# Changing an antibody interface with an Rrf2 family regulator

The starting design was an antibody Fv modelled against an Rrf2 family transcriptional regulator from unclassified Candidatus Riflebacteria. It sat across a patch of helices and adjoining loops, with the heavy chain making most of the contacts.

Target sequence: MFMKISTRSRYGLRIMVELAQNAGKGLISAETIAKKQEISEKYIHLLVGPLISAGLVRAVRGAQGGYEIARSSDNISALDVIAAIEGKTEPAPCLGQKFTCSRETDCATQDLWKTLASAVDNVLADCTLTSLMYRHRSKQEAAITYQI

Starting design: VH: QVQLVQSGAEVKKPGASVKVSCKASGYTFTNYRIHWVRQAPGQGLEWMGTIHPKYDLTNYAQKFQGRVSMTRDTSTSTVYMELSSLRYEDTAVYYCARKRKPDNPESPFGIFSPLDYWGQGTLVTVSS VL: QSVLTQPASVSGSPGQSITISCTGTSSDVVFPDYVSWYQQHPGKAPKLMIYEVSKRPSGVSSRFSGSKSGNTASLTISGLQAEDEADYYCFSYANVLTAVFGGGTKLTVL

Here is the predicted structure of the unmutated complex.
Amino acid sequence: MFMKISTRSRYGLRIMVELAQNAGKGLISAETIAKKQEISEKYIHLLVGPLISAGLVRAVRGAQGGYEIARSSDNISALDVIAAIEGKTEPAPCLGQKFTCSRETDCATQDLWKTLASAVDNVLADCTLTSLMYRHRSKQEAAITYQI
Amino acid sequence: QVQLVQSGAEVKKPGASVKVSCKASGYTFTNYRIHWVRQAPGQGLEWMGTIHPKYDLTNYAQKFQGRVSMTRDTSTSTVYMELSSLRYEDTAVYYCARKRKPDNPESPFGIFSPLDYWGQGTLVTVSS
Amino acid sequence: QSVLTQPASVSGSPGQSITISCTGTSSDVVFPDYVSWYQQHPGKAPKLMIYEVSKRPSGVSSRFSGSKSGNTASLTISGLQAEDEADYYCFSYANVLTAVFGGGTKLTVL
Repeated sequence: MFMKISTRSRYGLRIMVELAQNAGKGLISAETIAKKQEISEKYIHLLVGPLISAGLVRAVRGAQGGYEIARSSDNISALDVIAAIEGKTEPAPCLGQKFTCSRETDCATQDLWKTLASAVDNVLADCTLTSLMYRHRSKQEAAITYQI
Repeated sequence: QVQLVQSGAEVKKPGASVKVSCKASGYTFTNYRIHWVRQAPGQGLEWMGTIHPKYDLTNYAQKFQGRVSMTRDTSTSTVYMELSSLRYEDTAVYYCARKRKPDNPESPFGIFSPLDYWGQGTLVTVSS
Repeated sequence: QSVLTQPASVSGSPGQSITISCTGTSSDVVFPDYVSWYQQHPGKAPKLMIYEVSKRPSGVSSRFSGSKSGNTASLTISGLQAEDEADYYCFSYANVLTAVFGGGTKLTVL
């Protein structure tokens, strides 16, 4: 089976899109993100930790606290977000740093998995948060217009 | 001002290797993918491959697989293309070019963006 | 894999309009929707003239326009001028990993 995109990665991207849309408008609470993105507030708290550690999100604690994007959305890719949440995109276990395939020197399927991982990483690296933010706005505007 | 400045012309013998440099300025080097394109005398443009300098991600045209290596030095904002086992038909002008960044309403995805800025080209001549 | 076919040459007189075609195949999954066009004068690097079929970068004359139909993309130059004499290449991605240029078209202004 081809590598599946985890719920954590999907939600991490949606959190980052929301923060990008709010850039320059002050801090945004986990409660507000939860309402807008329909993600539980508990799950947002779980996901922002890795995003803060990767330097993608800045947090301010306290009653007046919240989150903001830590870098310009032009300088953040989908690869940055997914790597922060998942580590690295690994289509097969033997591509990981701690795993050595017993057939590493003669494993033709390892070359296939390396090629696939490279393809995935190349696509994700080219997908900026700005482009995701724009496409999200276009779909929201289309949905609102359809309902009216 | 965006600039890509390439190393000077080179003359090589068959079987040797050549390494062409491309120094970027006027933008954030690590944010933009660089492509390499060559053009033999009197011939068309031929795509060789690409490197993303932030992630050190490369992808090469099948024709050059095993002979080409693309690298970068982020401290000098420079990418390199090395072509080994040179043949007479490798005589060409070699260009580096920057992939246009996906931005705003005009380009919602950057996967298929064009090459917006080009280096001046580097002539590599393979001759005995 | 993907091959983009262009006529080897086209010609026109000053003031006329000319069109350069770039033809792929029905199996192309990216072309023509993200086609770009490059102008190259002798001894110079290529210059981006059109991207995403019909979009012009800042600083490119509105005399240059692009279109698509079926498996064909077209570059149209209206009000042809002597400086338009150059080689023209179409460009597209063959897939998410690879890119390809058309064979090129030499435009002669008579």

Antibody residues carry the prefix H: (heavy chain) or L: (light chain), and target residues have none. Numbering is sequential along each chain.

In CDR-H2, H:Tyr55 hydrogen-bonded to Ser77 and Asp80, H:Lys54 formed a salt bridge with Asp80, and H:Leu57 rested against Asp121 and Asn122. H:Arg33 of CDR-H1 and H:Lys99 of CDR-H3 both paired with Asp126. Other CDR-H3 residues reached Asp74, Ser131, Tyr134 and Arg135, while L:Val96 and L:Leu97 of CDR-L3 met Val123 and Ala119, respectively.

All structures and outcomes came from a structure prediction model and its interface score, and none was confirmed by experiment. Each mutant was built from and compared with the baseline, the best design up to that point.

## H:F109Y

H:Phe109 in CDR-H3 lay against Arg135, and H:F109Y added a hydroxyl to its ring. The mutant ranked about level with the baseline and was not kept. Tyrosine met the same arginine, and H:Pro102 settled against Ser131. The hydroxyl apparently added little to what the ring already provided.

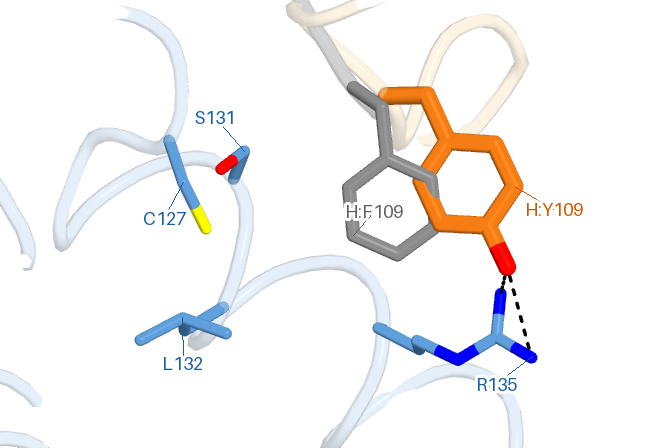
H:F109Y is shown with the old side chain in gray, the new one in orange, and target residues Cys127, Ser131, Leu132 and Arg135 in blue. Each close-up shows one of several predicted models, with close polar atoms joined by dashes; only those that persist from model to model count as bonds in the text.

## H:Y55K and H:P102A

H:Y55K replaced the tyrosine that bonded to Ser77 and Asp80 and lay against Leu79, Asp80 and Ala125. H:P102A replaced a CDR-H3 proline that only grazed Thr128 and Ser131. Computed binding went down sharply, and the baseline stood. The mutant could not be placed reliably on the target, so its contacts were unknown. Losing the well-connected tyrosine seemed the likelier cause, although the pair did not separate the two effects.

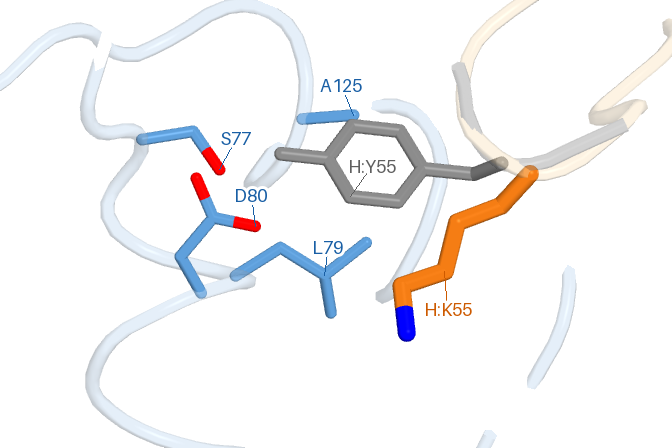
H:Y55K is shown with Ser77, Leu79, Asp80 and Ala125.

## H:L57I

H:L57I moved the branch point of the CDR-H2 side chain that touched Asp121 and Asn122. Predicted affinity was essentially unchanged, and leucine stayed. Isoleucine kept only the Asp121 contact, while L:Leu97 came against Asn122. H:Arg33 lost its hydrogen bond to the Asn122 backbone, which suggested that this bond was dispensable.

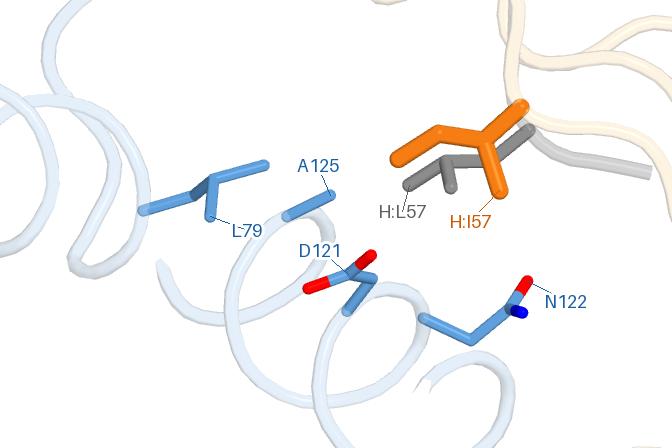
H:L57I appears beside Leu79, Asp121, Asn122 and Ala125.

## H:R33N and H:L57I

This mutant combined H:L57I, beside Asp121 and Asn122, with H:R33N. The arginine had formed a salt bridge with Asp126 and hydrogen bonds to the side chain and backbone of Asn122. The pair was inferior by the score and was discarded.

H:Asn33 scarcely reached Asp126, and H:Ile57 touched Asp121. Elsewhere, H:Asn59 gained hydrogen bonds to Ser118 and Asn122, but H:Lys101 let go of Asp74 and L:Val96 of Val123. Because H:L57I alone had been neutral, the likely cause was the exchange of a long, positive side chain for a short, uncharged one facing an aspartate.

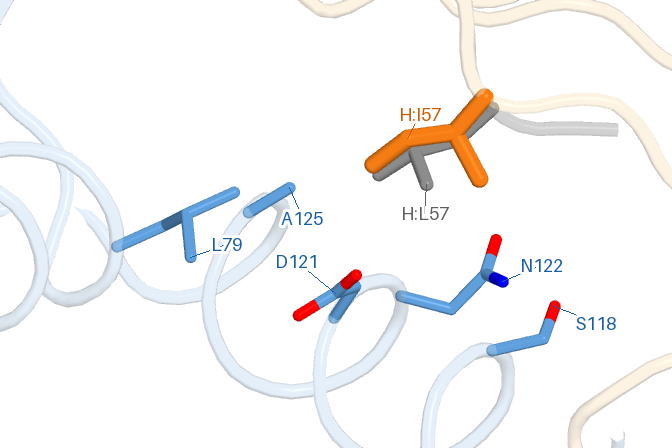
H:L57I is drawn with Leu79, Ser118, Asp121, Asn122 and Ala125.

## H:N31S and H:R33N

Within CDR-H1, H:N31S shortened a residue that hydrogen-bonded to Asn75, and H:R33N again removed the partner of Asn122 and Asp126. The mutant ranked lower, leaving the baseline in place. Serine preserved the Asn75 bond, whereas H:Asn33 only brushed Asp126. New contacts from H:Asn59, H:Ile111 and L:Val96 evidently did not compensate. The lost arginine, common to this mutant and the previous one, remained the simplest explanation.

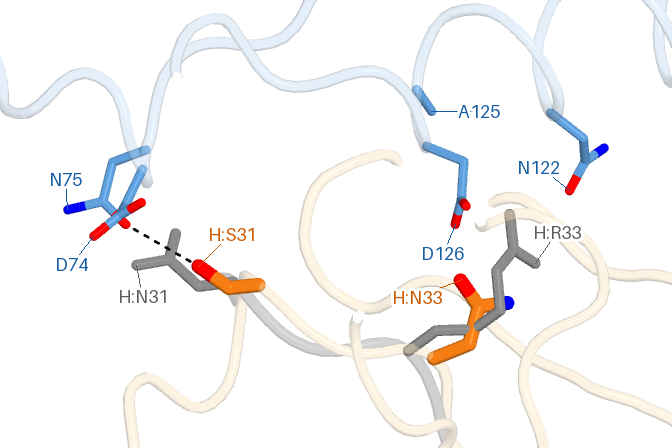
H:R33N and H:N31S are shown with Asp74, Asn75, Asn122, Ala125 and Asp126.

## H:P105T

H:Pro105 in CDR-H3 leaned on Tyr134, and H:P105T exchanged its ring for a small polar side chain. Computed binding hardly moved, so the change was not retained. Threonine made only glancing contact with Tyr134, while H:Asn31 fitted more closely against Asn75. The proline contact probably contributed little.

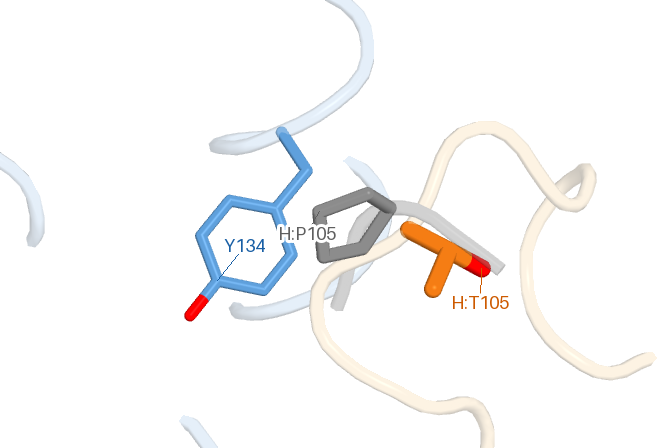
H:P105T is shown beside Tyr134.

## H:P102T

H:P102T altered the proline that skimmed Thr128 and Ser131. The score did not clearly distinguish the mutant from the baseline, which was kept. Threonine lightly touched Ser131 and Tyr134, and neighboring H:Lys101 lost its hydrogen bond to the Asp74 backbone. Neither that bond nor the proline ring appeared essential.

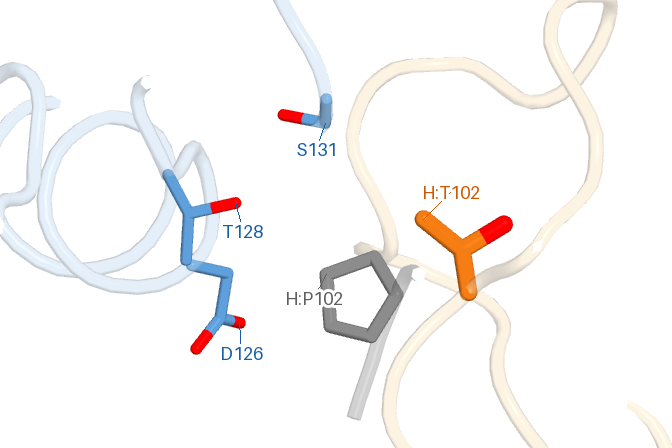
H:P102T appears with Asp126, Thr128 and Ser131.

## H:L57F

H:L57F put an aromatic ring in place of the leucine resting on Asp121 and Asn122. Predicted affinity was higher, and this mutant became the baseline.

Phenylalanine kept both contacts and extended to Leu79 and Ala125, which H:Tyr55 also touched. Around it, H:Asn59 bonded to Asn122, L:Val96 met Ala119 and H:Asn31 drew against Asn75, although H:Arg33 lost its bond to the Asn122 backbone. The broad ring probably covered nonpolar surface that neither leucine nor isoleucine could span.

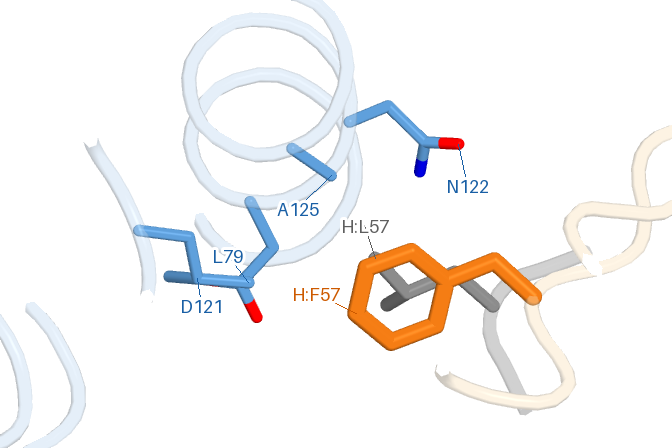
H:L57F is shown among Leu79, Asp121, Asn122 and Ala125.

## H:Y55M and H:D103T

H:Y55M replaced the tyrosine, still bonded to Ser77 and Asp80 and resting on Leu79 and Ala125. H:D103T changed a CDR-H3 residue whose backbone hydrogen-bonded to Tyr134. Together they were predicted to destabilize the complex severely, and neither was kept. No dependable binding arrangement emerged. Methionine is hydrophobic but lacks the ring and hydroxyl, a plausible reason for the drop, though a contribution from H:D103T could not be excluded.

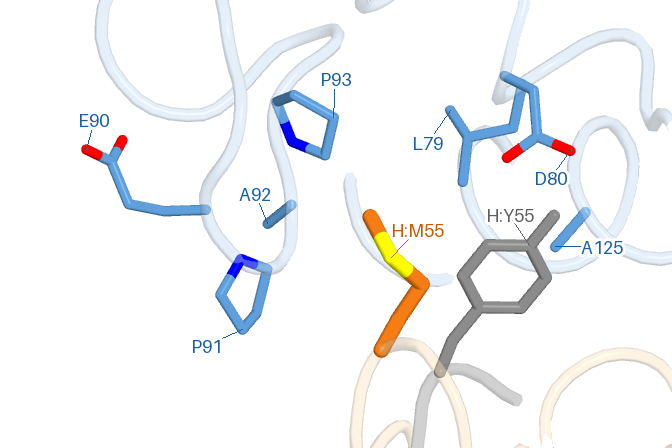
H:Y55M is drawn with target residues including Leu79, Asp80, Pro91 and Ala125.

## H:N31T and H:H52F

H:N31T changed the asparagine that bonded to and rested against Asn75. H:H52F changed a CDR-H2 histidine in marginal contact with Ala125 and Asp126. The mutant was superior by the score, and both changes joined H:L57F in the baseline.

Threonine preserved both interactions with Asn75, phenylalanine pressed against Ala125 and Asp126, and the H:Pro108 backbone gained a hydrogen bond to Ser131. Closer aromatic packing around Ala125 offered a reasonable explanation, but neither change was tested alone, so the credit belonged to the pair.

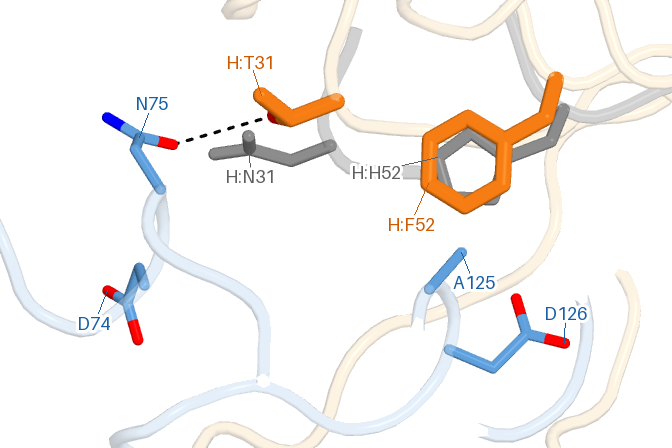
H:N31T and H:H52F are shown with Asp74, Asn75, Ala125 and Asp126.

## H:N104T and H:F109I

In CDR-H3, H:N104T replaced a residue at the fringe of Tyr134, and H:F109I removed the ring lying against Arg135. Predicted affinity stayed about the same, as did the choice of baseline. Threonine remained at the fringe, isoleucine met Cys127 instead of Arg135, and H:Pro108 came away from Tyr134. An aromatic ring thus seemed unnecessary at H:109.

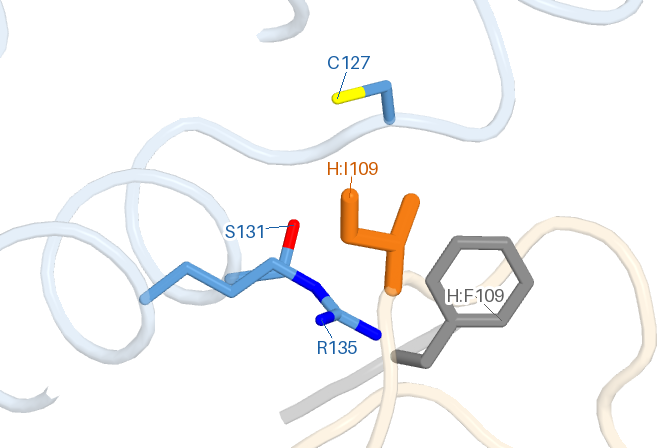
H:F109I appears with Cys127, Ser131 and Arg135.

## H:P108V

H:P108V replaced a CDR-H3 proline that touched Tyr134 and Arg135 and bonded through its backbone to Ser131. The mutant ranked alongside the baseline and was not adopted. Valine had no consistent target contact, but H:Phe109 reached Cys127 and Ser131, and H:Lys101 bonded to Asn75. The loop may have traded one set of contacts for another of similar value.

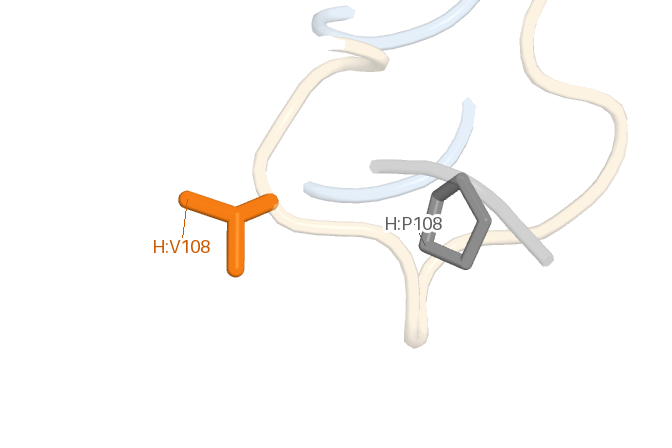
H:P108V is shown with the old binder laid onto the new pose and no target residue near enough to draw.

## H:Y55V

H:Y55V alone substituted a small branched side chain for the tyrosine linking Ser77, Asp80, Leu79 and Ala125. The mutant ranked far lower and was set aside. Its position on the target was too uncertain to assign contacts. This single change isolated the importance of H:Tyr55. Like lysine and methionine, valine presumably could not combine a flat packing surface with a hydroxyl directed toward Ser77 and Asp80.

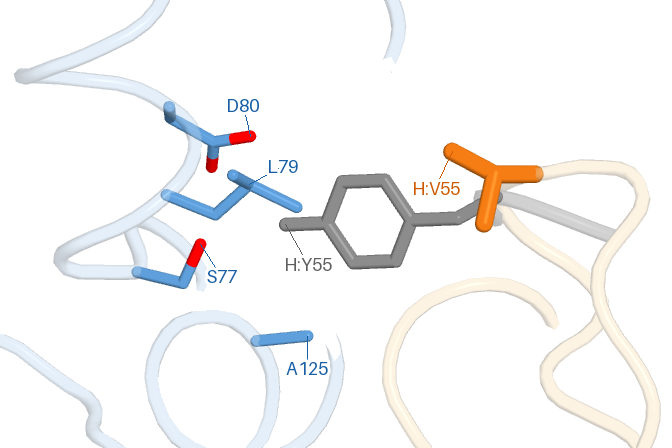
H:Y55V is laid onto the earlier design's pose beside Ser77, Leu79, Asp80 and Ala125.

## H:P102Y

H:P102Y enlarged a residue that now grazed Asp74, Thr130 and Ser131. Computed binding held about steady, and proline was retained. Tyrosine lay against Thr130, Ser131 and Tyr134, with further contacts gained by H:Lys101 and H:Phe109. However, H:Pro108 lost its hold on Ser131 and Tyr134, so the gains and losses may have cancelled.

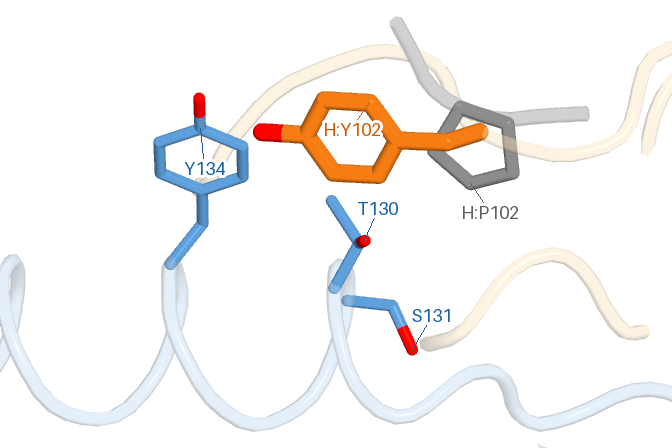
H:P102Y is shown with Thr130, Ser131 and Tyr134.

## H:Y55S and H:P108A

H:Y55S shortened the residue that bonded to Ser77 and Asp80 and covered Leu79 and Ala125. H:P108A replaced the proline contacting Ser131, Tyr134 and Arg135. Predicted affinity was much lower, and the baseline was unchanged. The model found no trustworthy placement for the antibody. Since valine had been tolerated at H:108, the tyrosine change was the probable cause. Serine has a hydroxyl, but lacks the reach and surface of the ring.

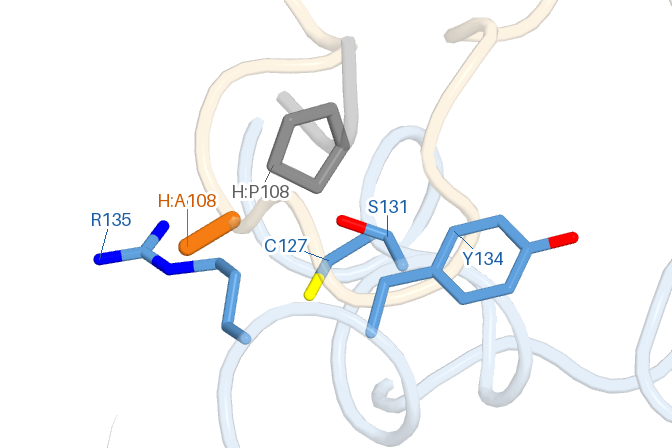
H:P108A is laid onto the earlier design's pose near Cys127, Ser131, Tyr134 and Arg135.

## H:T31Y and H:F57T

H:T31Y enlarged the threonine bonded to Asn75, while H:F57T removed the ring spanning Leu79, Pro91, Asp121, Asn122 and Ala125. Computed binding went down, and neither change was carried forward.

H:Tyr31 touched Asn75 without a hydrogen bond, and H:Thr57 made no lasting target contact. H:Lys54 and H:Pro108 lost interactions, while H:Asn59, H:Lys101 and H:Phe109 gained others. Uncovering the surface beneath H:Phe57 was a likely cost, given the earlier benefit of that ring, but H:T31Y may also have contributed.

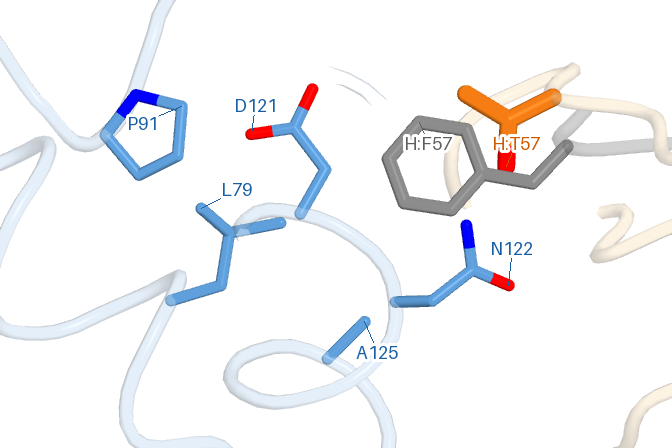
H:F57T is drawn with Leu79, Pro91, Asp121, Asn122 and Ala125.

## The design with H:N31T, H:H52F and H:L57F

The best design carried H:N31T, H:H52F and H:L57F with an unchanged light chain. It ranked far higher than the start, and its interface was predicted with moderate confidence.

Final design: VH: QVQLVQSGAEVKKPGASVKVSCKASGYTFTTYRIHWVRQAPGQGLEWMGTIFPKYDFTNYAQKFQGRVSMTRDTSTSTVYMELSSLRYEDTAVYYCARKRKPDNPESPFGIFSPLDYWGQGTLVTVSS VL: QSVLTQPASVSGSPGQSITISCTGTSSDVVFPDYVSWYQQHPGKAPKLMIYEVSKRPSGVSSRFSGSKSGNTASLTISGLQAEDEADYYCFSYANVLTAVFGGGTKLTVL

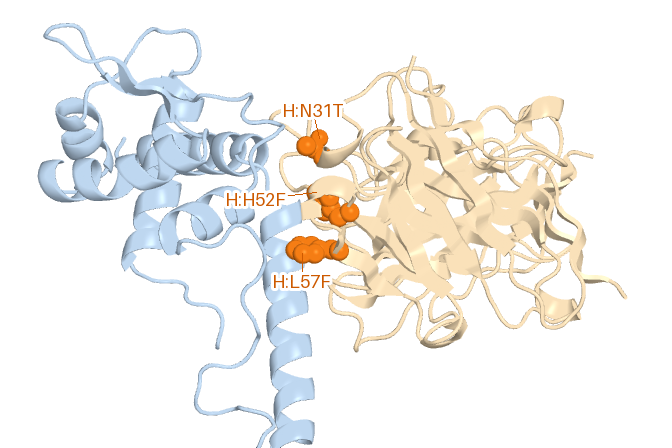
The whole final complex is shown with the target in pale blue, the binder in pale orange and the side chains that differ from the start as orange spheres.

## What the predictions favored

The predictions favored an aromatic CDR-H2 covering Leu79 and Ala125. Its central residue was H:Tyr55, which combined ring packing with hydrogen bonds to Ser77 and Asp80. Phenylalanine was the best residue tried at H:57, and H:Phe52 was favored together with H:Thr31, a small polar residue that kept the bond to Asn75. Beside this cluster, Asp126 appeared to call for long, positive side chains, supplied by H:Arg33 and the untested H:Lys99.

The CDR-H3 positions H:102, H:104, H:105, H:108 and H:109 tolerated substitution, but new contacts there brought no clear predicted gain. The changes to avoid were replacing H:Tyr55 and, on the evidence of paired changes, shortening and neutralizing H:Arg33 or combining a small polar residue at H:57 with a bulky one at H:31.